Nanobody design against acyl carrier protein

The target is an acyl carrier protein from Pseudomonadota: MKAEQSEVVKIIHDANTQIDFDKLSPEIYLRDIGADSLDMMTILLGLQDKYGIEIPDEAVEKLNSVAAICDFINNT

The starting nanobody, numbered sequentially along its chain, is: QVQLVESGGGLVQAGGSLRLSCAASGRTFSLKAMGWFRQAQGKEREFVATIRWSDGSTYYTNSVKGRFTISRDDATNTVYLQMNSLKPEDTAIYYCAAARGSNLLDLLRVDYYDYWGQGTQVTVSS

Folding the sequences together gives this model.
Amino acid sequence: MKAEQSEVVKIIHDANTQIDFDKLSPEIYLRDIGADSLDMMTILLGLQDKYGIEIPDEAVEKLNSVAAICDFINNT
Amino acid sequence: QVQLVESGGGLVQAGGSLRLSCAASGRTFSLKAMGWFRQAQGKEREFVATIRWSDGSTYYTNSVKGRFTISRDDATNTVYLQMNSLKPEDTAIYYCAAARGSNLLDLLRVDYYDYWGQGTQVTVSS
């Protein structure tokens, strides 16, 4: 199962976050552009549902960017 | 085979406080987390707060952070929700829920919780 960055961006958009999408790039930390803790949990829960994966608690804090999220999904 | 009983709801003026309690009985040793959800009229049931048994960690929806505190009494398998600085938008039926698992992200999901109370009405007037 492979995740593309555009699919991950759509999930972030659908999470109704307060992030500045004009500043979004694959490497930027989502918290640096406005995501709060619940935003991140909501995004990651959406990824679990989309890709049928389970994100372990220790991975949650590391999944801070679109690139990191894609890498995690594609190496699971 | 787990029953959850909520108490402490009622009518309160904006700016006031309420303390909800939820007592679990039955085969409670299987429980790994307990939390609170709420449902306002015409809306979906939404996450409010949860506490995990393994490490005591607590998680809150953003609209209640700094105002609500979840806590537990391990000896009685009871959780509390202290609700301070209440606002009219906090008006809802509050449901206690308990889960046999404790995966962090799944604790936000309504369908992850195995057991539910009947709910207690909280009404905040202006």

All structures and binding outcomes here are computational estimates, and none has been measured.

The first variant changes asparagine 103 to tyrosine in the nanobody's CDR3 loop, where Asn103 hydrogen bonds to target Glu54. It ranks lower than the starting sequence, which remains the parent, and yields no reliable model of the complex. The ring may be too long to fit where the small amide does.

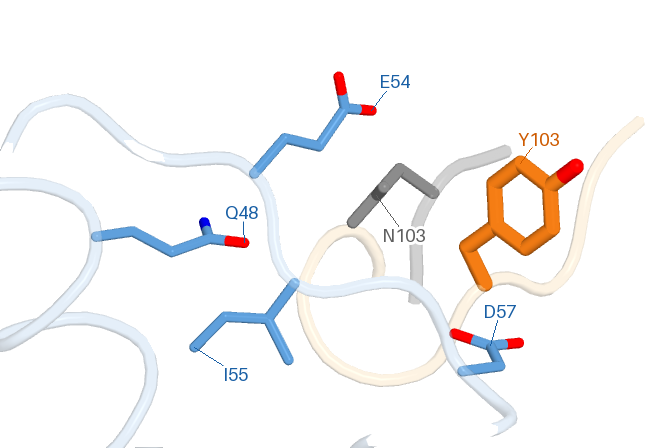
Asparagine 103 to tyrosine near target Gln48, Glu54, Ile55 and Asp57, with the old side chain gray, the new one orange and target residues blue. The close-ups each come from a single predicted structure, whose polar contacts are dashed; the discussion ignores those that don't recur across predictions.

The next variant combines arginine 52 to lysine in CDR2 with aspartate 106 to tryptophan in CDR3. Arg52 forms a salt bridge with target Asp57, while Asp106 only grazes target Leu45 and Gln48. The pair is predicted to weaken binding greatly, and the placement of the nanobody becomes uncertain. Lysine keeps the charge with less reach and tryptophan adds considerable bulk, so either could be responsible.

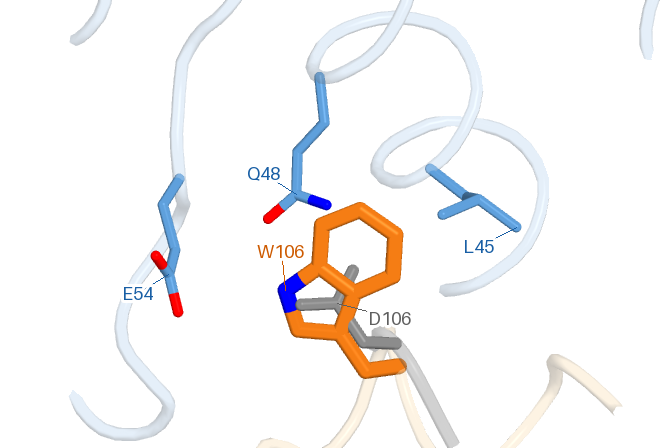
Aspartate 106 to tryptophan, with target Leu45, Gln48 and Glu54.

Leucine 104 to arginine replaces a CDR3 side chain that rests against target Met41, at a position whose backbone hydrogen bonds to target Asp57. This variant ranks far lower than the parent sequence. No dependable complex emerges, but a possible reason is that, in this version of the loop, the charged side chain cannot make up for the lost hydrophobic contact.

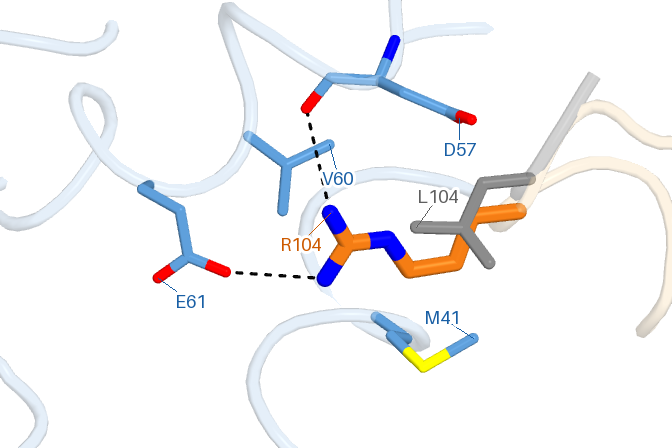
Leucine 104 to arginine, with target Met41, Asp57, Val60 and Glu61.

Another variant makes four CDR3 changes: glycine 101 to lysine, leucine 104 to arginine, aspartate 106 to tyrosine and leucine 108 to methionine. Gly101 has no lasting contact with the target, Leu104 touches Met41 and Asp57, Asp106 skims Leu45 and Gln48, and Leu108 lies against Leu38 and Met41. The combination is predicted to strengthen binding and becomes the parent sequence.

Arg104 keeps the backbone hydrogen bond, forms salt bridges with target Asp57 and Glu61, and leans on Val60. Tyr106 covers target Leu45 and hydrogen bonds to Gln48, Met108 touches Met41, and Lys101 makes no persistent contact. Nanobody Asn103 now bonds to the backbone of target Ile55, while Arg109 loses its salt bridge to target Asp49. Since Arg104 ranks far lower alone, it seems to need its companions, perhaps to hold the loop so that its charge meets the acidic pair. No single change can be credited.

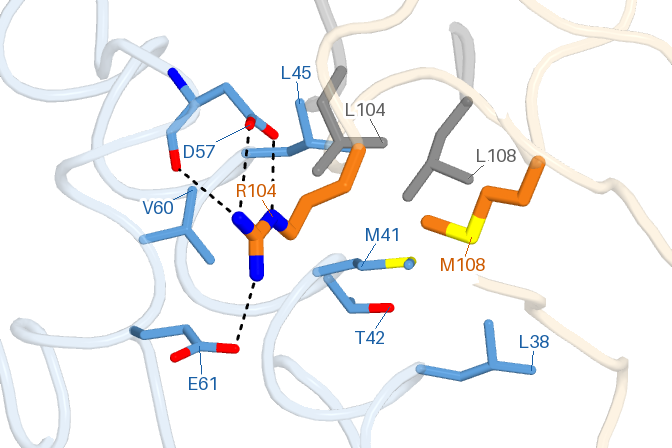
Leucine 104 to arginine and leucine 108 to methionine, with target Leu38, Met41, Thr42, Leu45, Asp57, Val60 and Glu61.

Lysine 32 to asparagine alters a CDR1 residue that has no regular contact with the target. The variant ranks higher, and the change is carried forward. Asn32 also stays clear of the target, although nanobody Tyr59 gains contact with target Ser37 and Arg104 with target Met41. The effect is presumably indirect, and the contacts do not establish its cause.

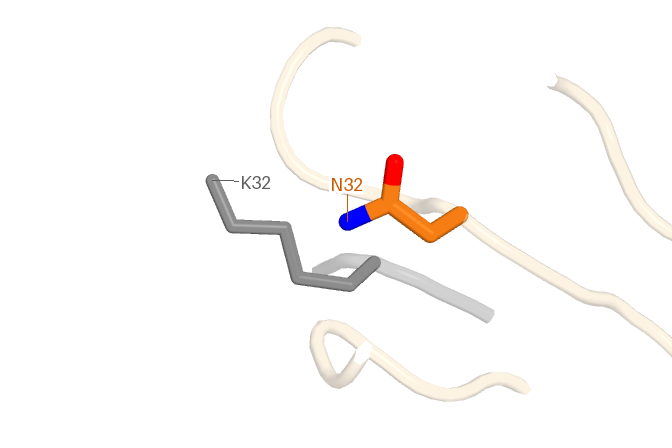
Lysine 32 to asparagine, with no target residue close enough to be drawn.

Arginine 52 to asparagine, tyrosine 59 to arginine, arginine 104 to glutamine and leucine 105 to phenylalanine are then tried together. The two arginines form salt bridges to target Asp57, and Arg104 also to Glu61. Tyr59 in CDR2 lies against target Ser37, Leu38 and Met41, and Leu105 in CDR3 nestles among target Met41, Leu44, Leu45, Ile55 and Val60. Predicted binding weakens sharply, with no trustworthy arrangement of the two proteins. Neutralizing both arginines and enlarging the leucine are plausible causes that cannot be separated here.

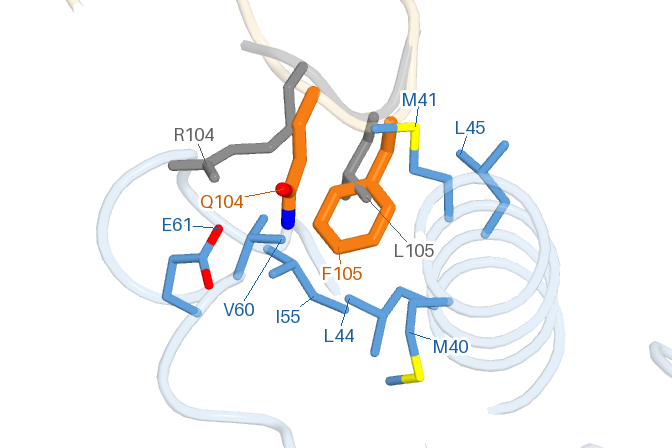
Leucine 105 to phenylalanine and arginine 104 to glutamine, overlaid on the parent pose with target Met40, Met41, Leu44, Leu45, Ile55, Val60 and Glu61.

Arginine 104 to phenylalanine is a single change at the residue that pairs with target Asp57 and Glu61 and touches Met41 and Val60. It ranks far lower and gives no settled complex. A ring could suit the two hydrophobic neighbors but cannot form salt bridges, which suggests that the present loop relies on them.

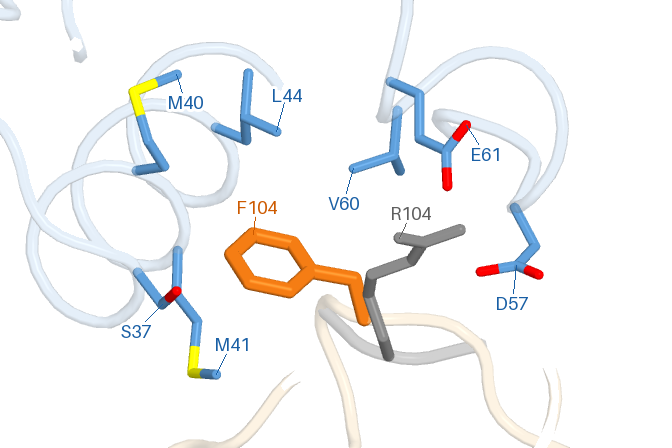
Arginine 104 to phenylalanine, with target Ser37, Met40, Met41, Leu44, Asp57, Val60 and Glu61.

Leucine 105 to tyrosine changes only the side chain surrounded by target Met41, Leu44, Leu45, Ile55 and Val60. This is predicted to weaken binding substantially, and the nanobody's position is left unresolved. The hydrophobic hollow probably fits a branched aliphatic group better than a longer, rigid ring with a polar tip.

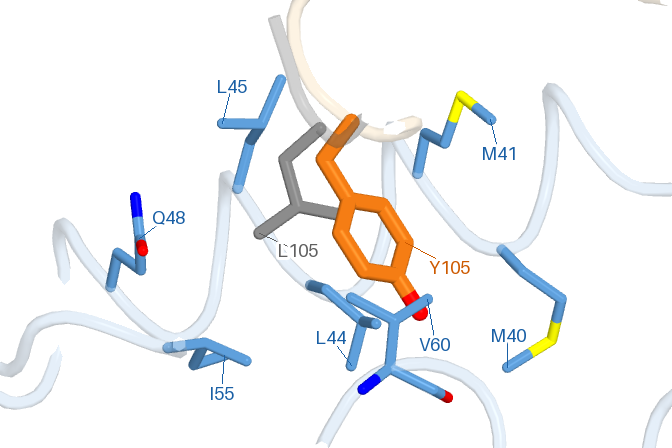
Leucine 105 to tyrosine, overlaid on the parent pose with target Met40, Met41, Leu44, Leu45, Gln48, Ile55 and Val60.

A further CDR3 variant pairs serine 102 to glycine with tyrosine 106 to glutamine. Ser102 just brushes target Asp57, whereas Tyr106 covers target Leu45 and hydrogen bonds to Gln48. The pair ranks far below the parent sequence, without a credible binding geometry. Glutamine can hydrogen bond but lacks the broad ring face, and glycine may loosen the loop.

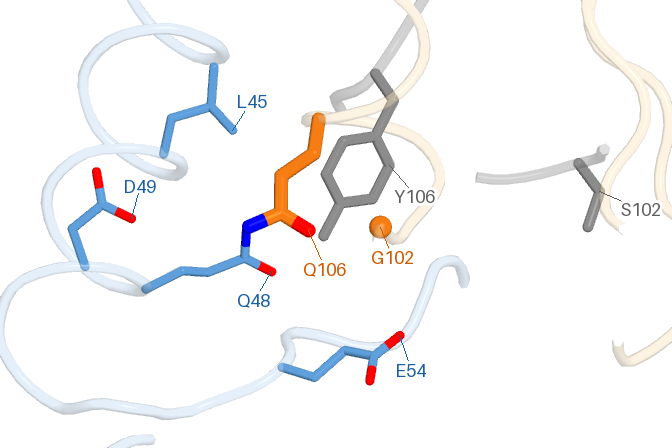
Tyrosine 106 to glutamine and serine 102 to glycine, with target Leu45, Gln48, Asp49 and Glu54.

Tyrosine 106 to alanine, made alone, trims the side chain that meets target Leu45 and Gln48 to a methyl group. A large weakening of binding is predicted, and the complex is poorly defined. This isolates Tyr106 as important in the parent sequence, likely through its ring contact, its hydrogen bond or both.

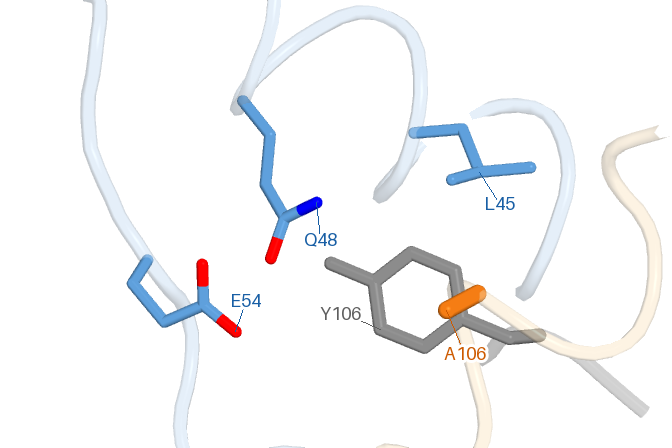
Tyrosine 106 to alanine, with target Leu45, Gln48 and Glu54.

The following variant carries arginine 52 to tyrosine, asparagine 103 to histidine, leucine 105 to phenylalanine and tyrosine 106 to phenylalanine. On the target, Arg52 pairs with Asp57, Asn103 touches Asp57 and bonds to the Ile55 backbone, Leu105 fills the hollow, and Tyr106 meets Leu45 and Gln48. It ranks much lower, and no convincing complex forms in the model. Crowding at 103 or 105, or the loss of polar contacts at 52 or 106, could account for this.

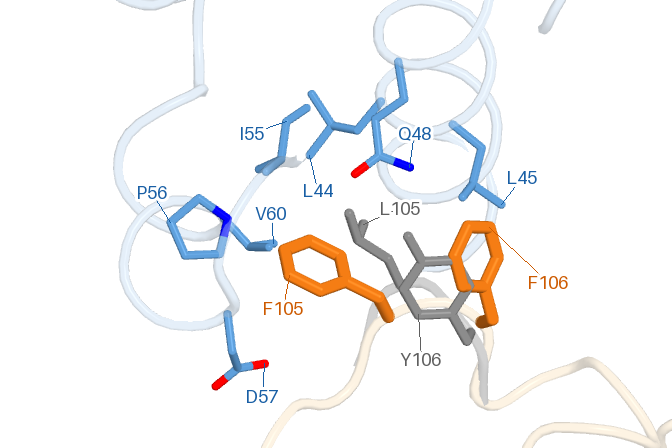
Leucine 105 to phenylalanine and tyrosine 106 to phenylalanine, overlaid on the parent pose with target Leu44, Leu45, Gln48, Ile55, Pro56, Asp57 and Val60.

Arginine 52 to leucine comes with leucine 107 to isoleucine. Arg52 forms its salt bridge with target Asp57, and Leu107 in CDR3 touches target Met41. The variant ranks about level with the parent sequence, which is kept. Ile107 preserves the Met41 contact, Leu52 no longer engages the target, and Arg104 loses some close contact with target Glu61. The Arg52 salt bridge therefore looks dispensable here, perhaps because Arg104 also pairs with Asp57.

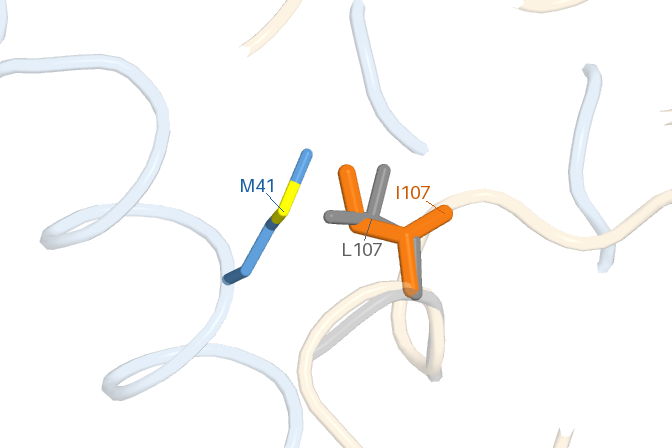
Leucine 107 to isoleucine, with target Met41.

Next come arginine 52 to histidine, arginine 104 to lysine, leucine 105 to phenylalanine and tyrosine 106 to glutamate. These replace both salt-bridge partners of target Asp57, the leucine in the hollow and the ring over target Leu45. Together they are predicted to weaken binding severely, leaving the docking uncertain. Lysine retains a positive charge, but its suitability cannot be judged when the sensitive positions 105 and 106 change as well.

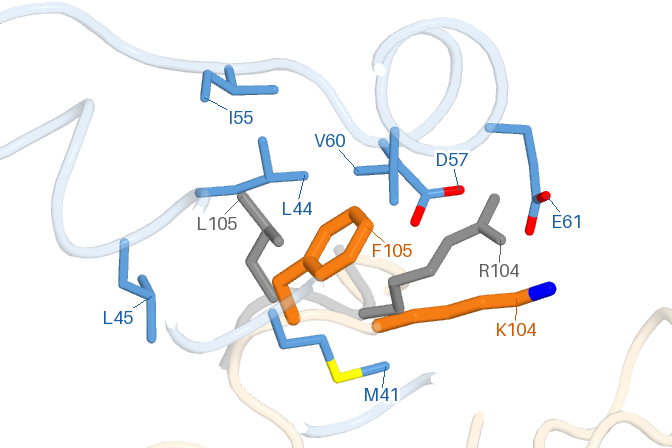
Leucine 105 to phenylalanine and arginine 104 to lysine, overlaid on the parent pose with target Met41, Leu44, Leu45, Ile55, Asp57, Val60 and Glu61.

Tyrosine 59 to tryptophan is combined with alanine 99 to serine. Tyr59 rests on target Ser37, Leu38 and Met41, while Ala99 in CDR3 has no sustained target contact. This variant ranks higher and takes over as the parent sequence.

Neither new residue touches the target consistently. Elsewhere, nanobody Asn62, Leu105 and Met108 gain contacts with target Asp36, Gln48 and Ser37, respectively. Nanobody Lys65 loses a salt bridge to target Asp36, and Arg104 and Leu105 lose contact with target Met41 and Ile55, respectively. The nanobody may sit a little differently, but these exchanges do not clearly explain the gain or assign it to either change.

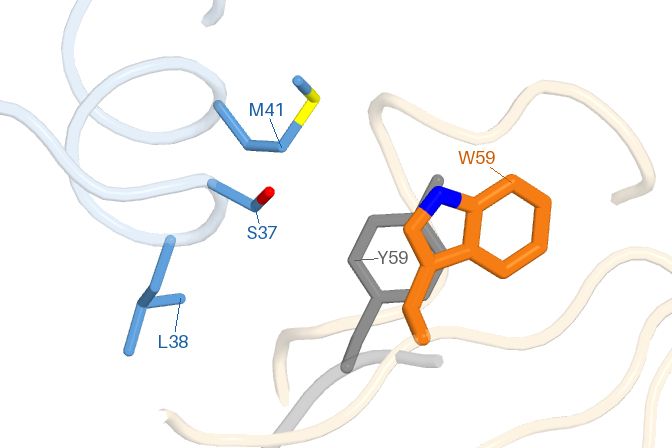
Tyrosine 59 to tryptophan, with target Ser37, Leu38 and Met41.

Arginine 52 to tyrosine and arginine 109 to tyrosine replace a salt-bridge partner of target Asp57 and a CDR3 residue lying against target Leu45. The result ranks far lower and has no well-supported structure. Because leucine is tolerated at 52 in an earlier parent, losing that bridge is unlikely to be the whole explanation. The bulk of the rings, or removing two positive charges near an acidic target, may matter.

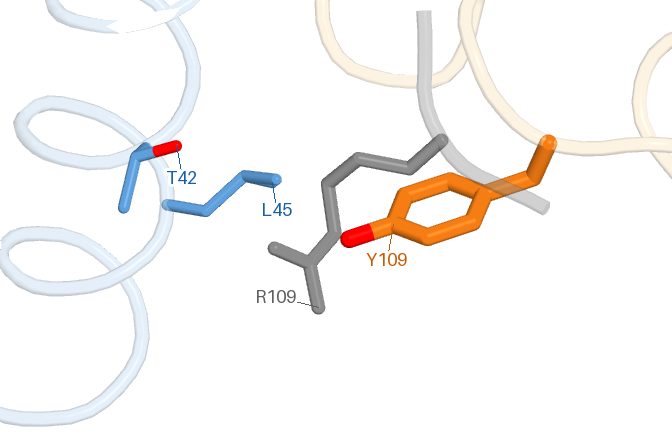
Arginine 109 to tyrosine, with target Thr42 and Leu45.

Another variant brings together arginine 52 to tyrosine, arginine 104 to asparagine, leucine 105 to serine and tyrosine 106 to phenylalanine. The arginines pair with target Asp57, and Arg104 with Glu61 too. Leu105 contacts target Met41, Leu44, Leu45 and Gln48, and Tyr106 meets Leu45 and Gln48. The set is predicted to weaken binding greatly and cannot be placed reliably on the target. It probably gives up too much at once: the salt bridges, the hydrophobic filling of the hollow and the tyrosine hydroxyl.

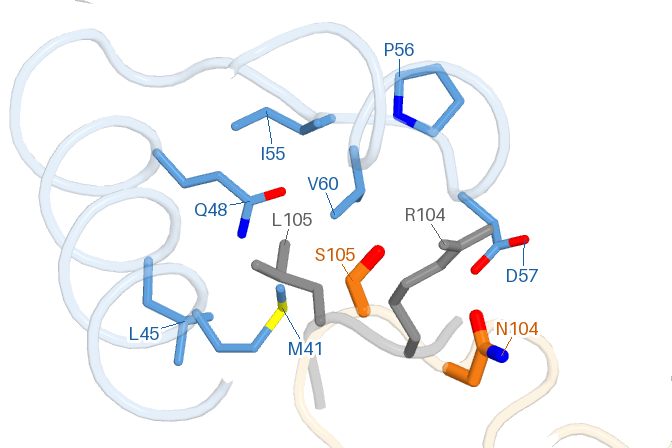
Leucine 105 to serine and arginine 104 to asparagine, overlaid on the parent pose with target Met41, Leu45, Gln48, Ile55, Pro56, Asp57 and Val60.

Tyrosine 106 to glycine is paired with methionine 108 to leucine. Tyr106 meets target Leu45 and Gln48, and Met108 stretches across target Ser37, Leu38 and Met41. The variant ranks far lower, with no clear bound structure. Given the result with alanine, removing the tyrosine could be sufficient, so this says little about leucine at 108.

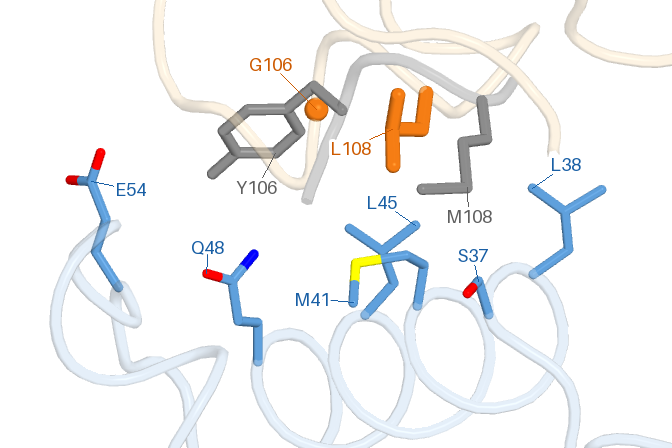
Methionine 108 to leucine and tyrosine 106 to glycine, with target Ser37, Leu38, Met41, Leu45, Gln48 and Glu54.

The best design overall carries Asn32, Trp59, Ser99, Lys101, Arg104, Tyr106 and Met108. It ranks far higher than the starting nanobody, and its predicted interface is of moderate confidence. Its sequence is: QVQLVESGGGLVQAGGSLRLSCAASGRTFSLNAMGWFRQAQGKEREFVATIRWSDGSTWYTNSVKGRFTISRDDATNTVYLQMNSLKPEDTAIYYCAASRKSNRLYLMRVDYYDYWGQGTQVTVSS

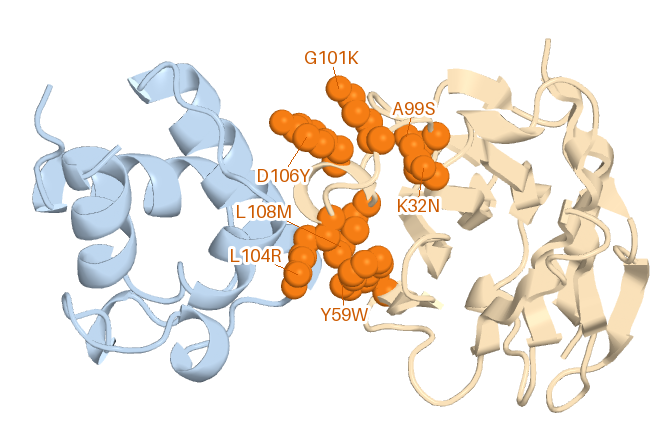
The final complex, with the target pale blue, the nanobody pale orange and side chains that differ from the start as orange spheres.

For this target, the predictions favor a CDR3 that covers the helical hydrophobic surface around Met41, Leu44 and Leu45 and meets the polar residues beside it. They favor leucine at nanobody position 105 in the hollow, tyrosine at 106 over target Leu45 and Gln48, and a small amide at 103 beside the target's Ile55 backbone. Arginine at 104 suits target Asp57 and Glu61, but is favored only alongside the accompanying loop changes. Met108 extends the contact to target Ser37 and Leu38, and Arg109 and Tyr112 add cover on target Leu45, though none of the three is tested alone.

The predictions argue against aromatic rings at 103, 104 or 105, against shrinking Tyr106, and against replacing several of these core residues at once. Position 52 appears able to give up its salt bridge, position 107 accepts isoleucine, and changes outside the direct contacts, as at 32, can also be predicted to strengthen binding.